Target, an OmpA family protein (possibly a single domain of it): MIRALLLLLAMMAPAAAQLRDFSCVGAERLEGDAVSLDFQRGADRLTPEAIAVLAPLAESGKAAPERNFCVLGFAASPEGGAQTASRLAARRARAVALQLSQLGIERDRVRAEARTRGFSTPREGRGVDRRAGARIILLPLS

Starting nanobody binder, numbered sequentially along the chain: QVQLVESGGGLVQAGGSLRLSCAASGSLSRILFMGWYRQAPGKQRELVAAITSEGVIVYADSVKGRFTLSRDNAKNTVYLQMNSLKPEDTAVYYCNVYDRRPYWGQGTQVTVSS

All structures and outcomes here are computed predictions, with no assay behind them.

## Glu54 and Tyr98 to valine

Problem: The binder's Glu54, in CDR2, hydrogen-bonds to the target's Ser60 and forms a salt bridge with Arg67, but lies near the like-charged Asp33. In CDR3, Tyr98 rests on target Val35 and hydrogen-bonds to the backbone of Ser36. Is there a binding penalty for E54V plus Y98V?

Solution: None; the prediction is a bonus, and this variant becomes the current lead. Val54 has no steady partner, while Val98 touches the target's Val35 and Val53. The pose shifts: binder Phe33 reaches target Leu57, and binder Arg100 makes a backbone-to-backbone hydrogen bond with Ser36, though it also nears the positive Arg135. The smaller side chains may let the binder settle closer, but neither substitution can be credited alone.

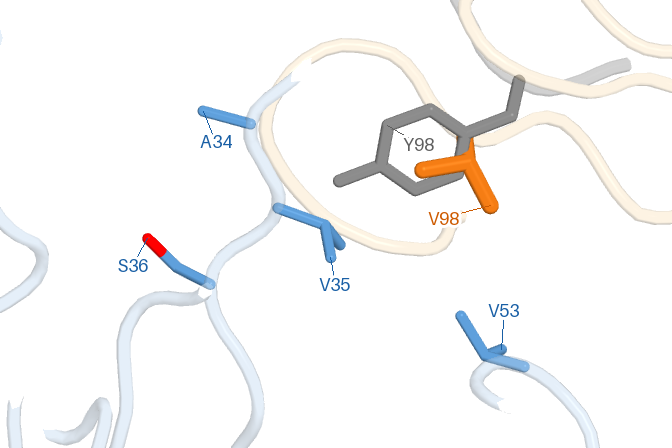
Y98V, with the old side chain in gray, the new one in orange, and target residues, including Val35, Ser36 and Val53, in blue. Only one of the repeated predictions is pictured each time, with dashes for its possible hydrogen bonds; the text counts only contacts that most of the models share.

## Val58 to histidine

Problem: The binder's Val58, in CDR2, lies against Glu59 on a target helix. Is binding better after V58H, or not?

Solution: Not better; predicted binding is essentially unchanged, and the current lead stays. His58 touches the same Glu59, and binder Arg100 is no longer close to target Arg135. Histidine can hydrogen-bond, but here it finds no new partner.

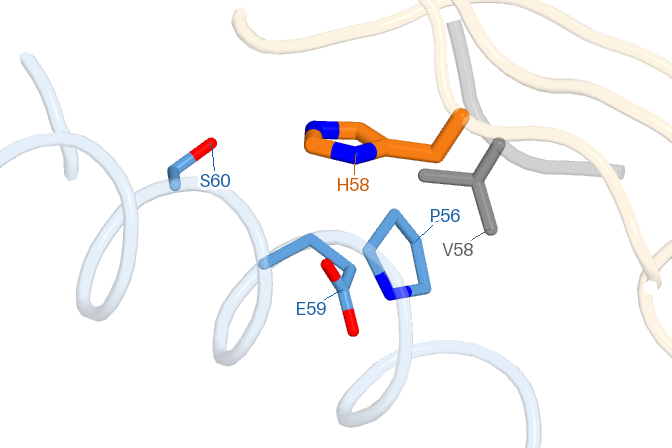
V58H beside target Pro56, Glu59 and Ser60.

## Pro102 to glutamine

Problem: In CDR3, the binder's Pro102 sits on a hydrophobic patch formed by the target's Val35, Leu37 and Val53. Does P102Q make the association less stable?

Solution: Yes, the association is predicted to be far less stable, and the variant is dropped. No reliable pose emerges, so there are no new contacts to read. Plausibly, a flexible polar residue replaces neither proline's compact, nonpolar ring nor its restraint on the loop backbone.

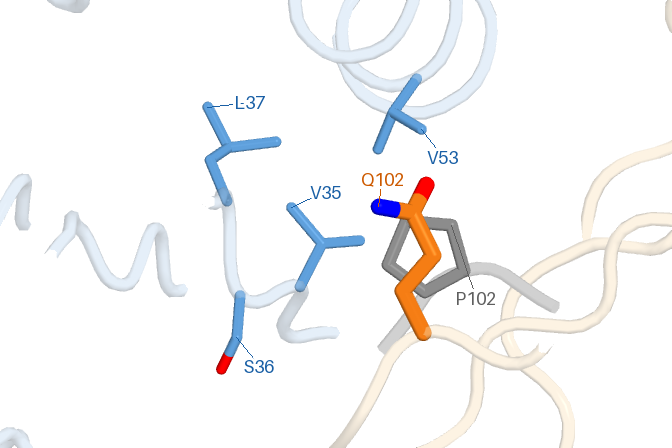
P102Q with target Val35, Leu37 and Val53.

## Leu32 to phenylalanine

Problem: The binder's Leu32, in CDR1, touches only Asp33 in a target loop. Is L32F tolerated without loss of affinity?

Solution: Yes, and predicted affinity even improves, making this the current lead. Phe32 keeps Asp33 and adds the target's Ala34, Leu57 and Leu138. Along the target helix, binder Leu47, Thr52 and Val56 pick up Pro56, Ser60 and Ala63, respectively, although binder Pro102 loses Leu37. The larger ring probably fills a hydrophobic niche between helix and strands that leucine cannot reach.

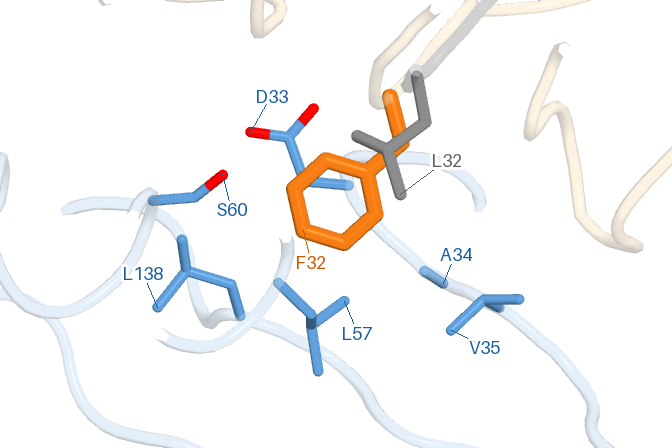
L32F among target Asp33, Ala34, Leu57 and Leu138.

## Pro102 to aspartate

Problem: In the current lead, Pro102 rests against the target's Val53. Would P102D strengthen the binder's grip?

Solution: No, the modelled grip weakens, so proline stays. Asp102 still touches Val53, but the binder's nearby framework residue Trp104 loses its hydrogen bond to target Glu49. A carboxylate is a poor partner for valine, and removing the ring may also loosen the loop.

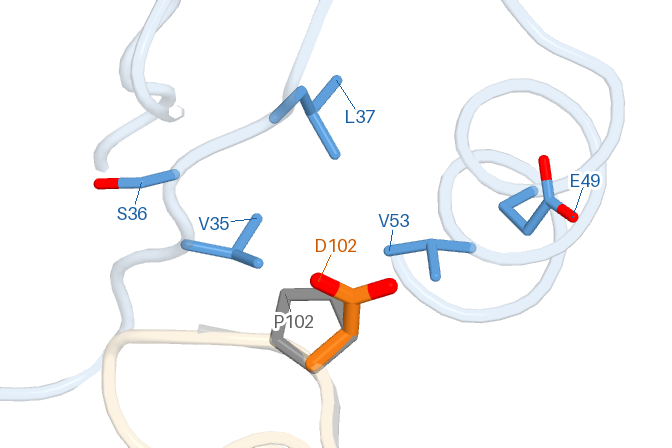
P102D near target Val35, Glu49 and Val53.

## Pro102 to leucine

Problem: Leucine is nonpolar, like the binder's Pro102 and the target Val53 it touches. Does P102L carry a binding penalty?

Solution: Yes, a large predicted penalty, and the variant is set aside. Leu102 makes no lasting contact with the target. The binder also loses Phe32 against Ala34, Leu47 against Pro56, and the Trp104 hydrogen bond to Glu49. Hydrophobicity alone appears insufficient, which points to proline's shape or backbone rigidity.

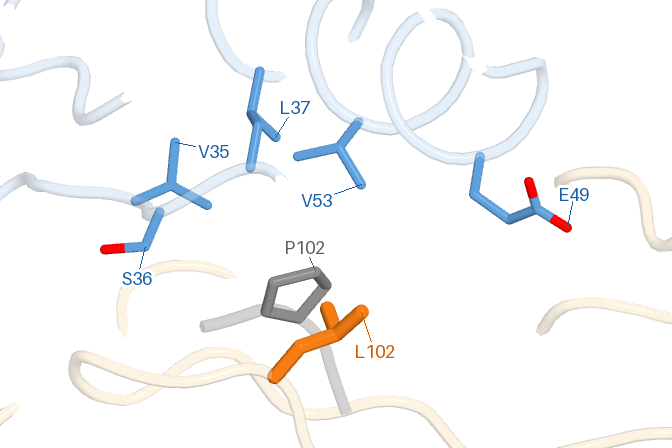
P102L with target Val35, Leu37, Glu49 and Val53.

## Val58 to isoleucine

Problem: Isoleucine adds one carbon to the binder's Val58, which leans on target Glu59. Does V58I make binding better, or not?

Solution: Not better; computed binding is about the same, and valine is kept. Ile58 meets Glu59 and nothing new. Together with the histidine result, this suggests a permissive spot where extra bulk has little to fill.

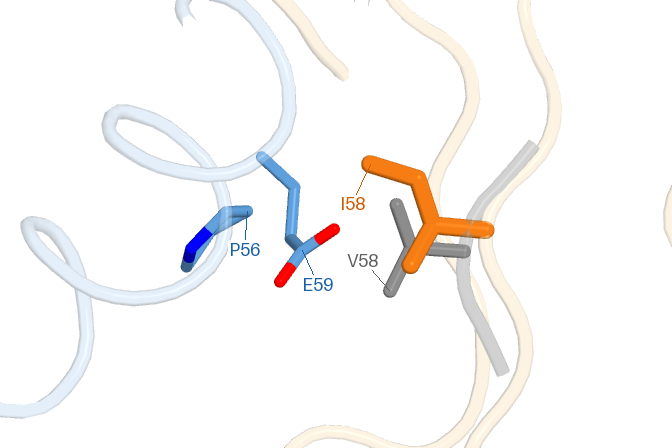
V58I next to target Pro56 and Glu59.

## Phe32 to tyrosine, Ser53 to lysine

Problem: The binder's Phe32 contacts target Asp33, Ala34, Leu57 and Leu138, while its CDR2 residue Ser53 hydrogen-bonds to Asp33. Do F32Y and S53K together destabilize the association?

Solution: Yes, the modelled association is much less stable, and neither is kept. Tyr32 touches Asp33, Val35 and Leu57 but leaves Ala34 and Leu138. Lys53 forms a salt bridge with Asp33, while binder Arg30 loses its own to that residue. Binder Arg100 gains one with target Glu31, but binder Leu47 and Thr52 lose their helix contacts. The hydroxyl may fit the niche poorly, or lysine may compete with Arg30; the pair cannot separate these explanations.

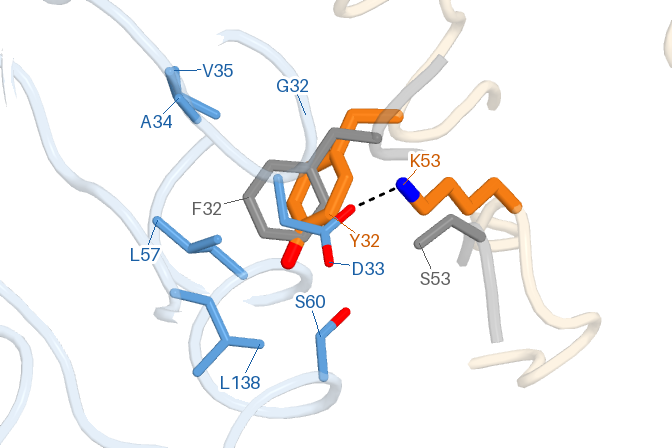
F32Y and S53K around target Asp33, Ala34, Val35, Leu57 and Leu138.

## Pro102 to histidine

Problem: Histidine offers a flat aromatic ring where the binder's Pro102 meets target Val53. Is P102H tolerated without loss of affinity?

Solution: No, predicted affinity falls sharply, and the current lead stands. The prediction settles on no trustworthy pose. Amide, acidic, aliphatic and aromatic replacements all do worse, so the likely common cause is the loss of proline's compact ring, which closes onto the backbone.

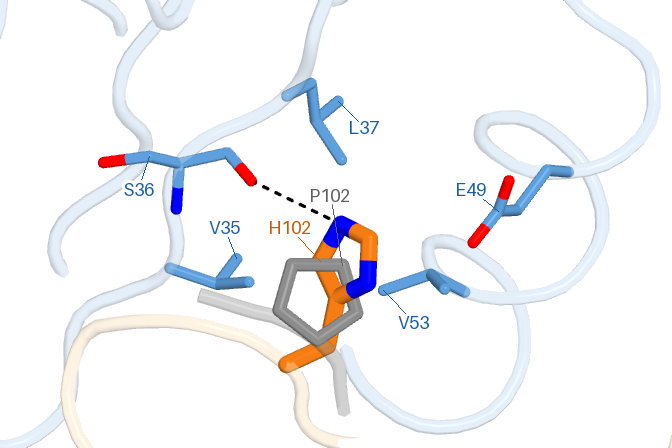
P102H with target Val35, Leu37, Glu49 and Val53.

## Thr52 to asparagine, Arg100 to lysine

Problem: The binder's Thr52, in CDR2, touches target Ser60, and its Arg100, in CDR3, pairs backbone to backbone with Ser36. Would T52N with R100K tighten the grip?

Solution: No, predicted binding stays roughly where it was, and the pair is not carried forward. Asn52 hydrogen-bonds to Ser60, Lys100 keeps the Ser36 bond, and binder Pro102 regains target Leu37. A main-chain bond needs no particular side chain, which probably explains its survival. The new Ser60 bond may merely replace one made with water.

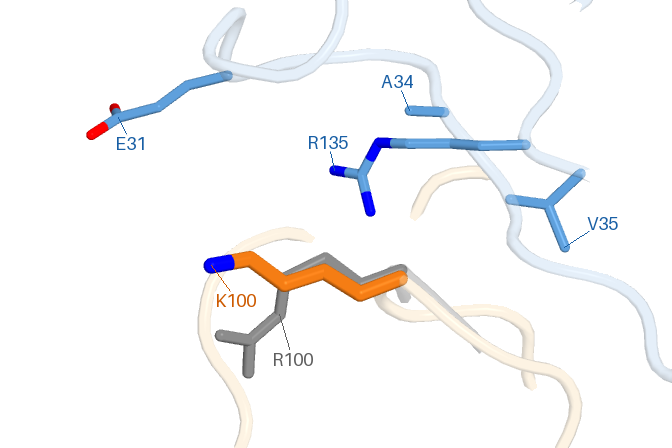
R100K near target Glu31, Ala34, Val35 and Arg135.

## Arg30 to serine, Phe32 to glutamate

Problem: In CDR1, the binder's Arg30 touches target Gly32 and forms a salt bridge with Asp33, while Phe32 reaches Asp33, Ala34, Leu57 and Leu138. Any binding penalty from R30S with F32E?

Solution: Yes, a heavy one in the prediction, so both are discarded. The pose shifts, and Ser30 only grazes target Glu31. Glu32 keeps Ala34 and forms a salt bridge with target Arg135 but leaves both leucines. Binder Thr52, Ser53 and Val56 lose their contacts too. The new charge pair apparently cannot repay these losses, though each substitution's share is unknown.

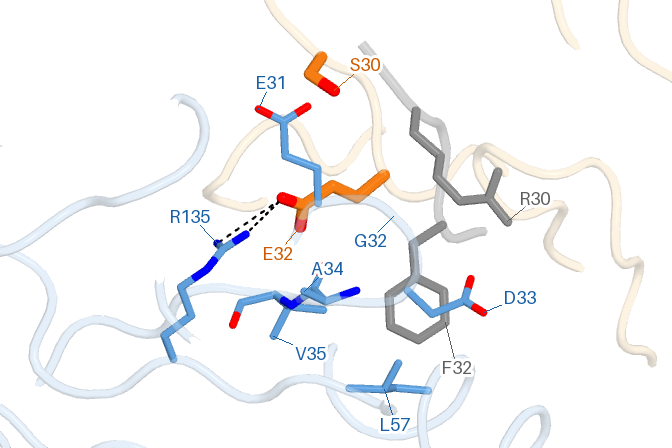
F32E and R30S with target Glu31, Asp33, Ala34, Leu57 and Arg135.

## Arg101 to aspartate

Problem: The binder's Arg101, in CDR3, forms a salt bridge with Asp38 on a target strand. Is binding better after the charge reversal R101D, or not?

Solution: Neither better nor worse by prediction, so arginine stays. Asp101 just brushes the target's Ser36 and Arg131, and binder Val54 now touches Ser60. The original salt bridge seems to contribute little, perhaps because this part of the target carries both charges.

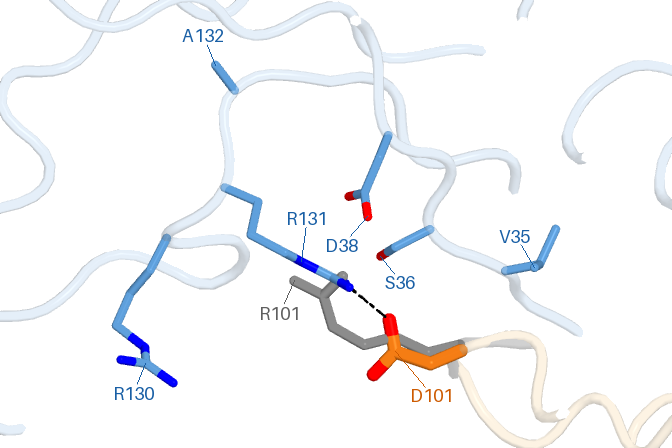
R101D beside target Ser36, Asp38 and Arg131.

## Arg30 to histidine

Problem: The binder's Arg30 lies against Gly32 in the target loop and pairs its charge with Asp33. Does R30H make the association less stable?

Solution: No, it is predicted to become more stable, and this variant is now the current lead. His30 lies against both Gly32 and Asp33 and hydrogen-bonds to Asp33. A compact ring may fit this loop more snugly than a long, flexible arginine while still giving the aspartate a polar partner.

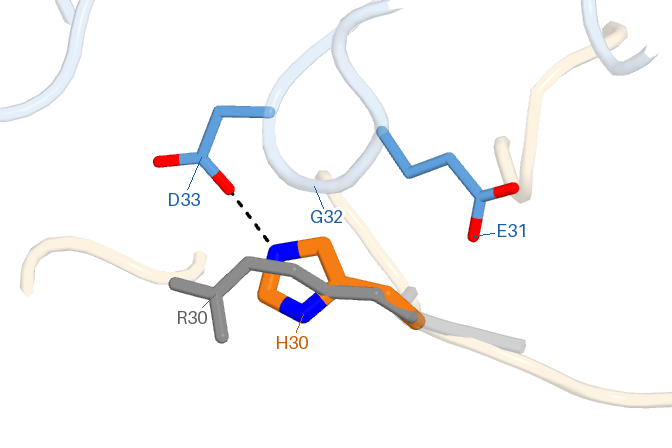
R30H against target Glu31, Gly32 and Asp33.

## Val54 to aspartate

Problem: In the current lead, the binder's Val54 touches target Ser60. Is V54D tolerated without loss of affinity?

Solution: Yes, with predicted affinity about unchanged, and valine is retained. Like the original glutamate, Asp54 forms a salt bridge with target Arg67 while sitting near Asp33, so attraction and repulsion may cancel. Binder Tyr37 and Leu47 lose target Pro56 at no evident net cost. This cautions against crediting the first variant's gain to removing an acid here.

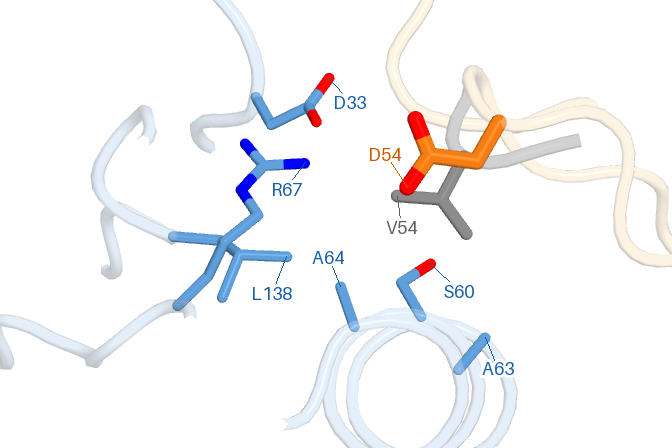
V54D with target Asp33, Ser60 and Arg67.

## Phe32 to lysine

Problem: The binder's Phe32 touches the acidic Asp33 as well as the target's Ala34, Leu57 and Leu138. Would F32K strengthen the grip?

Solution: No, the predicted grip is far weaker, and phenylalanine stays. Lys32 touches Asp33 and hydrogen-bonds to the backbone of target Gly32, but abandons the three nonpolar residues. Binder His30 loses its Gly32 contact and its hydrogen bond to Asp33, and Thr52 loses Ser60. This single substitution suggests that filling the niche matters more than matching the nearby charge.

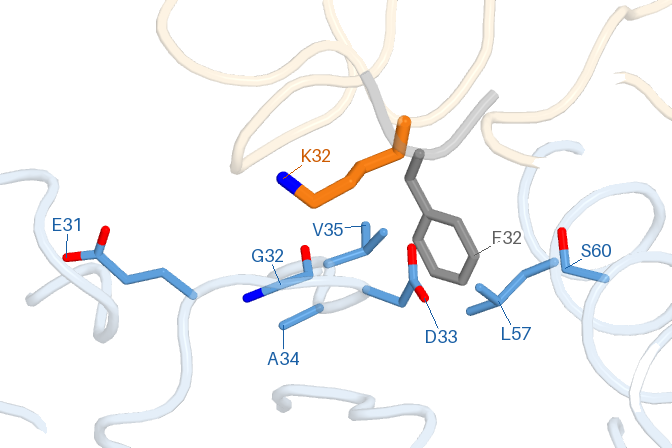
F32K with target Gly32, Asp33, Ala34 and Leu57.

## His30 to serine, Phe32 to arginine

Problem: The binder's His30 holds target Gly32 and Asp33, and Phe32 extends from Asp33 to Ala34, Leu57 and Leu138. Is there a binding penalty for H30S plus F32R?

Solution: Yes, the computed penalty is severe, and the current lead is unchanged. Ser30 finds no consistent contact. Arg32 lies along the target's Gly32 and Asp33 and hydrogen-bonds to the Glu31 backbone, leaving the niche. Binder Thr52, Val56 and Pro102 lose Ser60, Ala63 and Val35, respectively. The resemblance to lysine implicates position 32, but losing histidine may contribute.

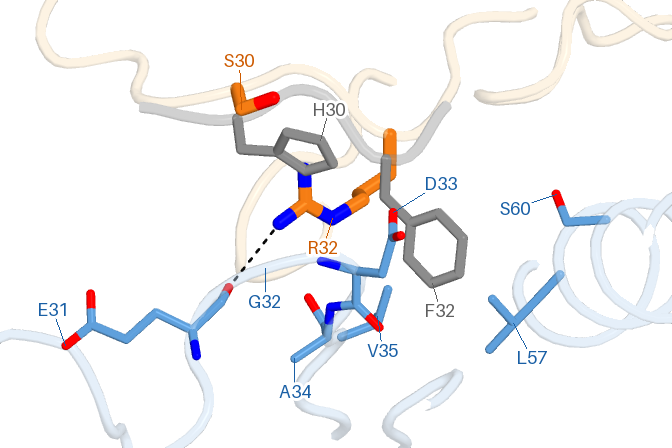
F32R and H30S near target Glu31, Gly32, Asp33 and Leu57.

## Phe32 to glutamine

Problem: Glutamine is polar but uncharged, and would replace the binder's Phe32 against target Asp33, Ala34, Leu57 and Leu138. Is binding better after F32Q, or not?

Solution: It is predicted to be much worse, and the variant is dropped. Gln32 touches target Gly32, Asp33 and Ala34 and hydrogen-bonds to the Gly32 backbone, but reaches neither leucine. Binder His30 loses its bond to Asp33, and Tyr37 and Leu47 leave target Pro56, while binder Gln44 gains Pro48. Even without a charge, a polar side chain seems unable to do the ring's job.

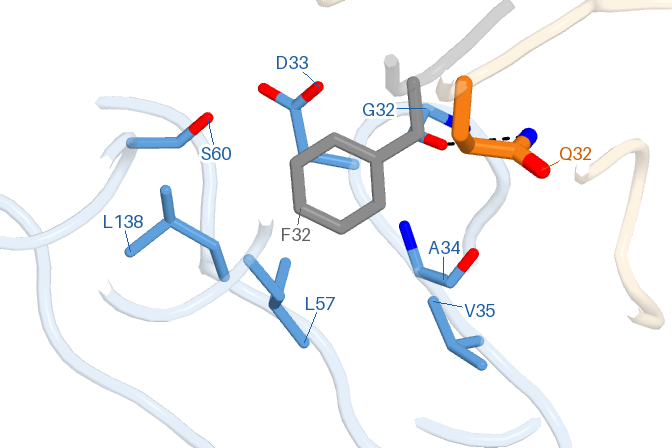
F32Q with target Gly32, Asp33, Ala34, Leu57 and Leu138.

## What this target favors

The best design carries R30H, L32F, E54V and Y98V. It has a confidently modelled interface and is predicted to bind far better than the starting nanobody.

Final sequence: QVQLVESGGGLVQAGGSLRLSCAASGSLSHIFFMGWYRQAPGKQRELVAAITSVGVIVYADSVKGRFTLSRDNAKNTVYLQMNSLKPEDTAVYYCNVVDRRPYWGQGTQVTVSS

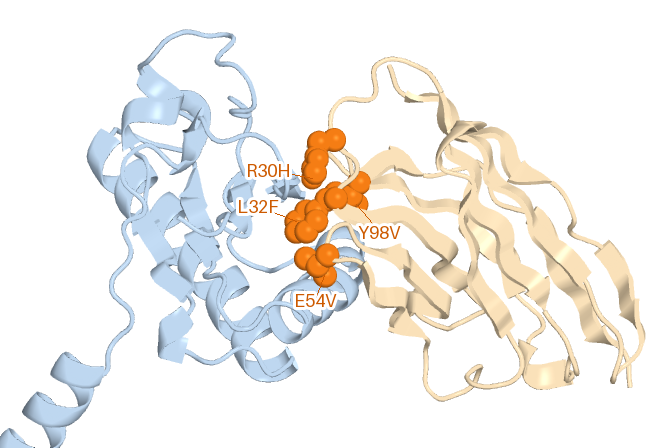
The final complex, with the target in pale blue, the binder in pale orange, and side chains that differ from the start as orange spheres.

The predictions favor nonpolar fit at two binder positions above all. Position 32 prefers phenylalanine, which reaches the target's Ala34, Leu57 and Leu138. Position 102 prefers proline, which in the final model lies against target Val35, Glu49 and Val53. At position 30, histidine is favored over arginine for engaging target Gly32 and Asp33.

Around these, binder Phe33, Tyr37 and Leu47 cover the target helix near Pro56. Ser53 and Trp104 hydrogen-bond to target Asp33 and Glu49, and the backbone of residue 100 pairs with Ser36. Val98 rests on target Val35, though its benefit is seen only together with E54V. Binder positions 54, 58 and 101 accept the single substitutions tried with little predicted change, as do 52 and 100 when changed together.

The predictions argue against replacing Pro102, putting polar or charged side chains at position 32, and trading hydrophobic contact for a salt bridge. None of the variants that adds a salt bridge improves predicted binding.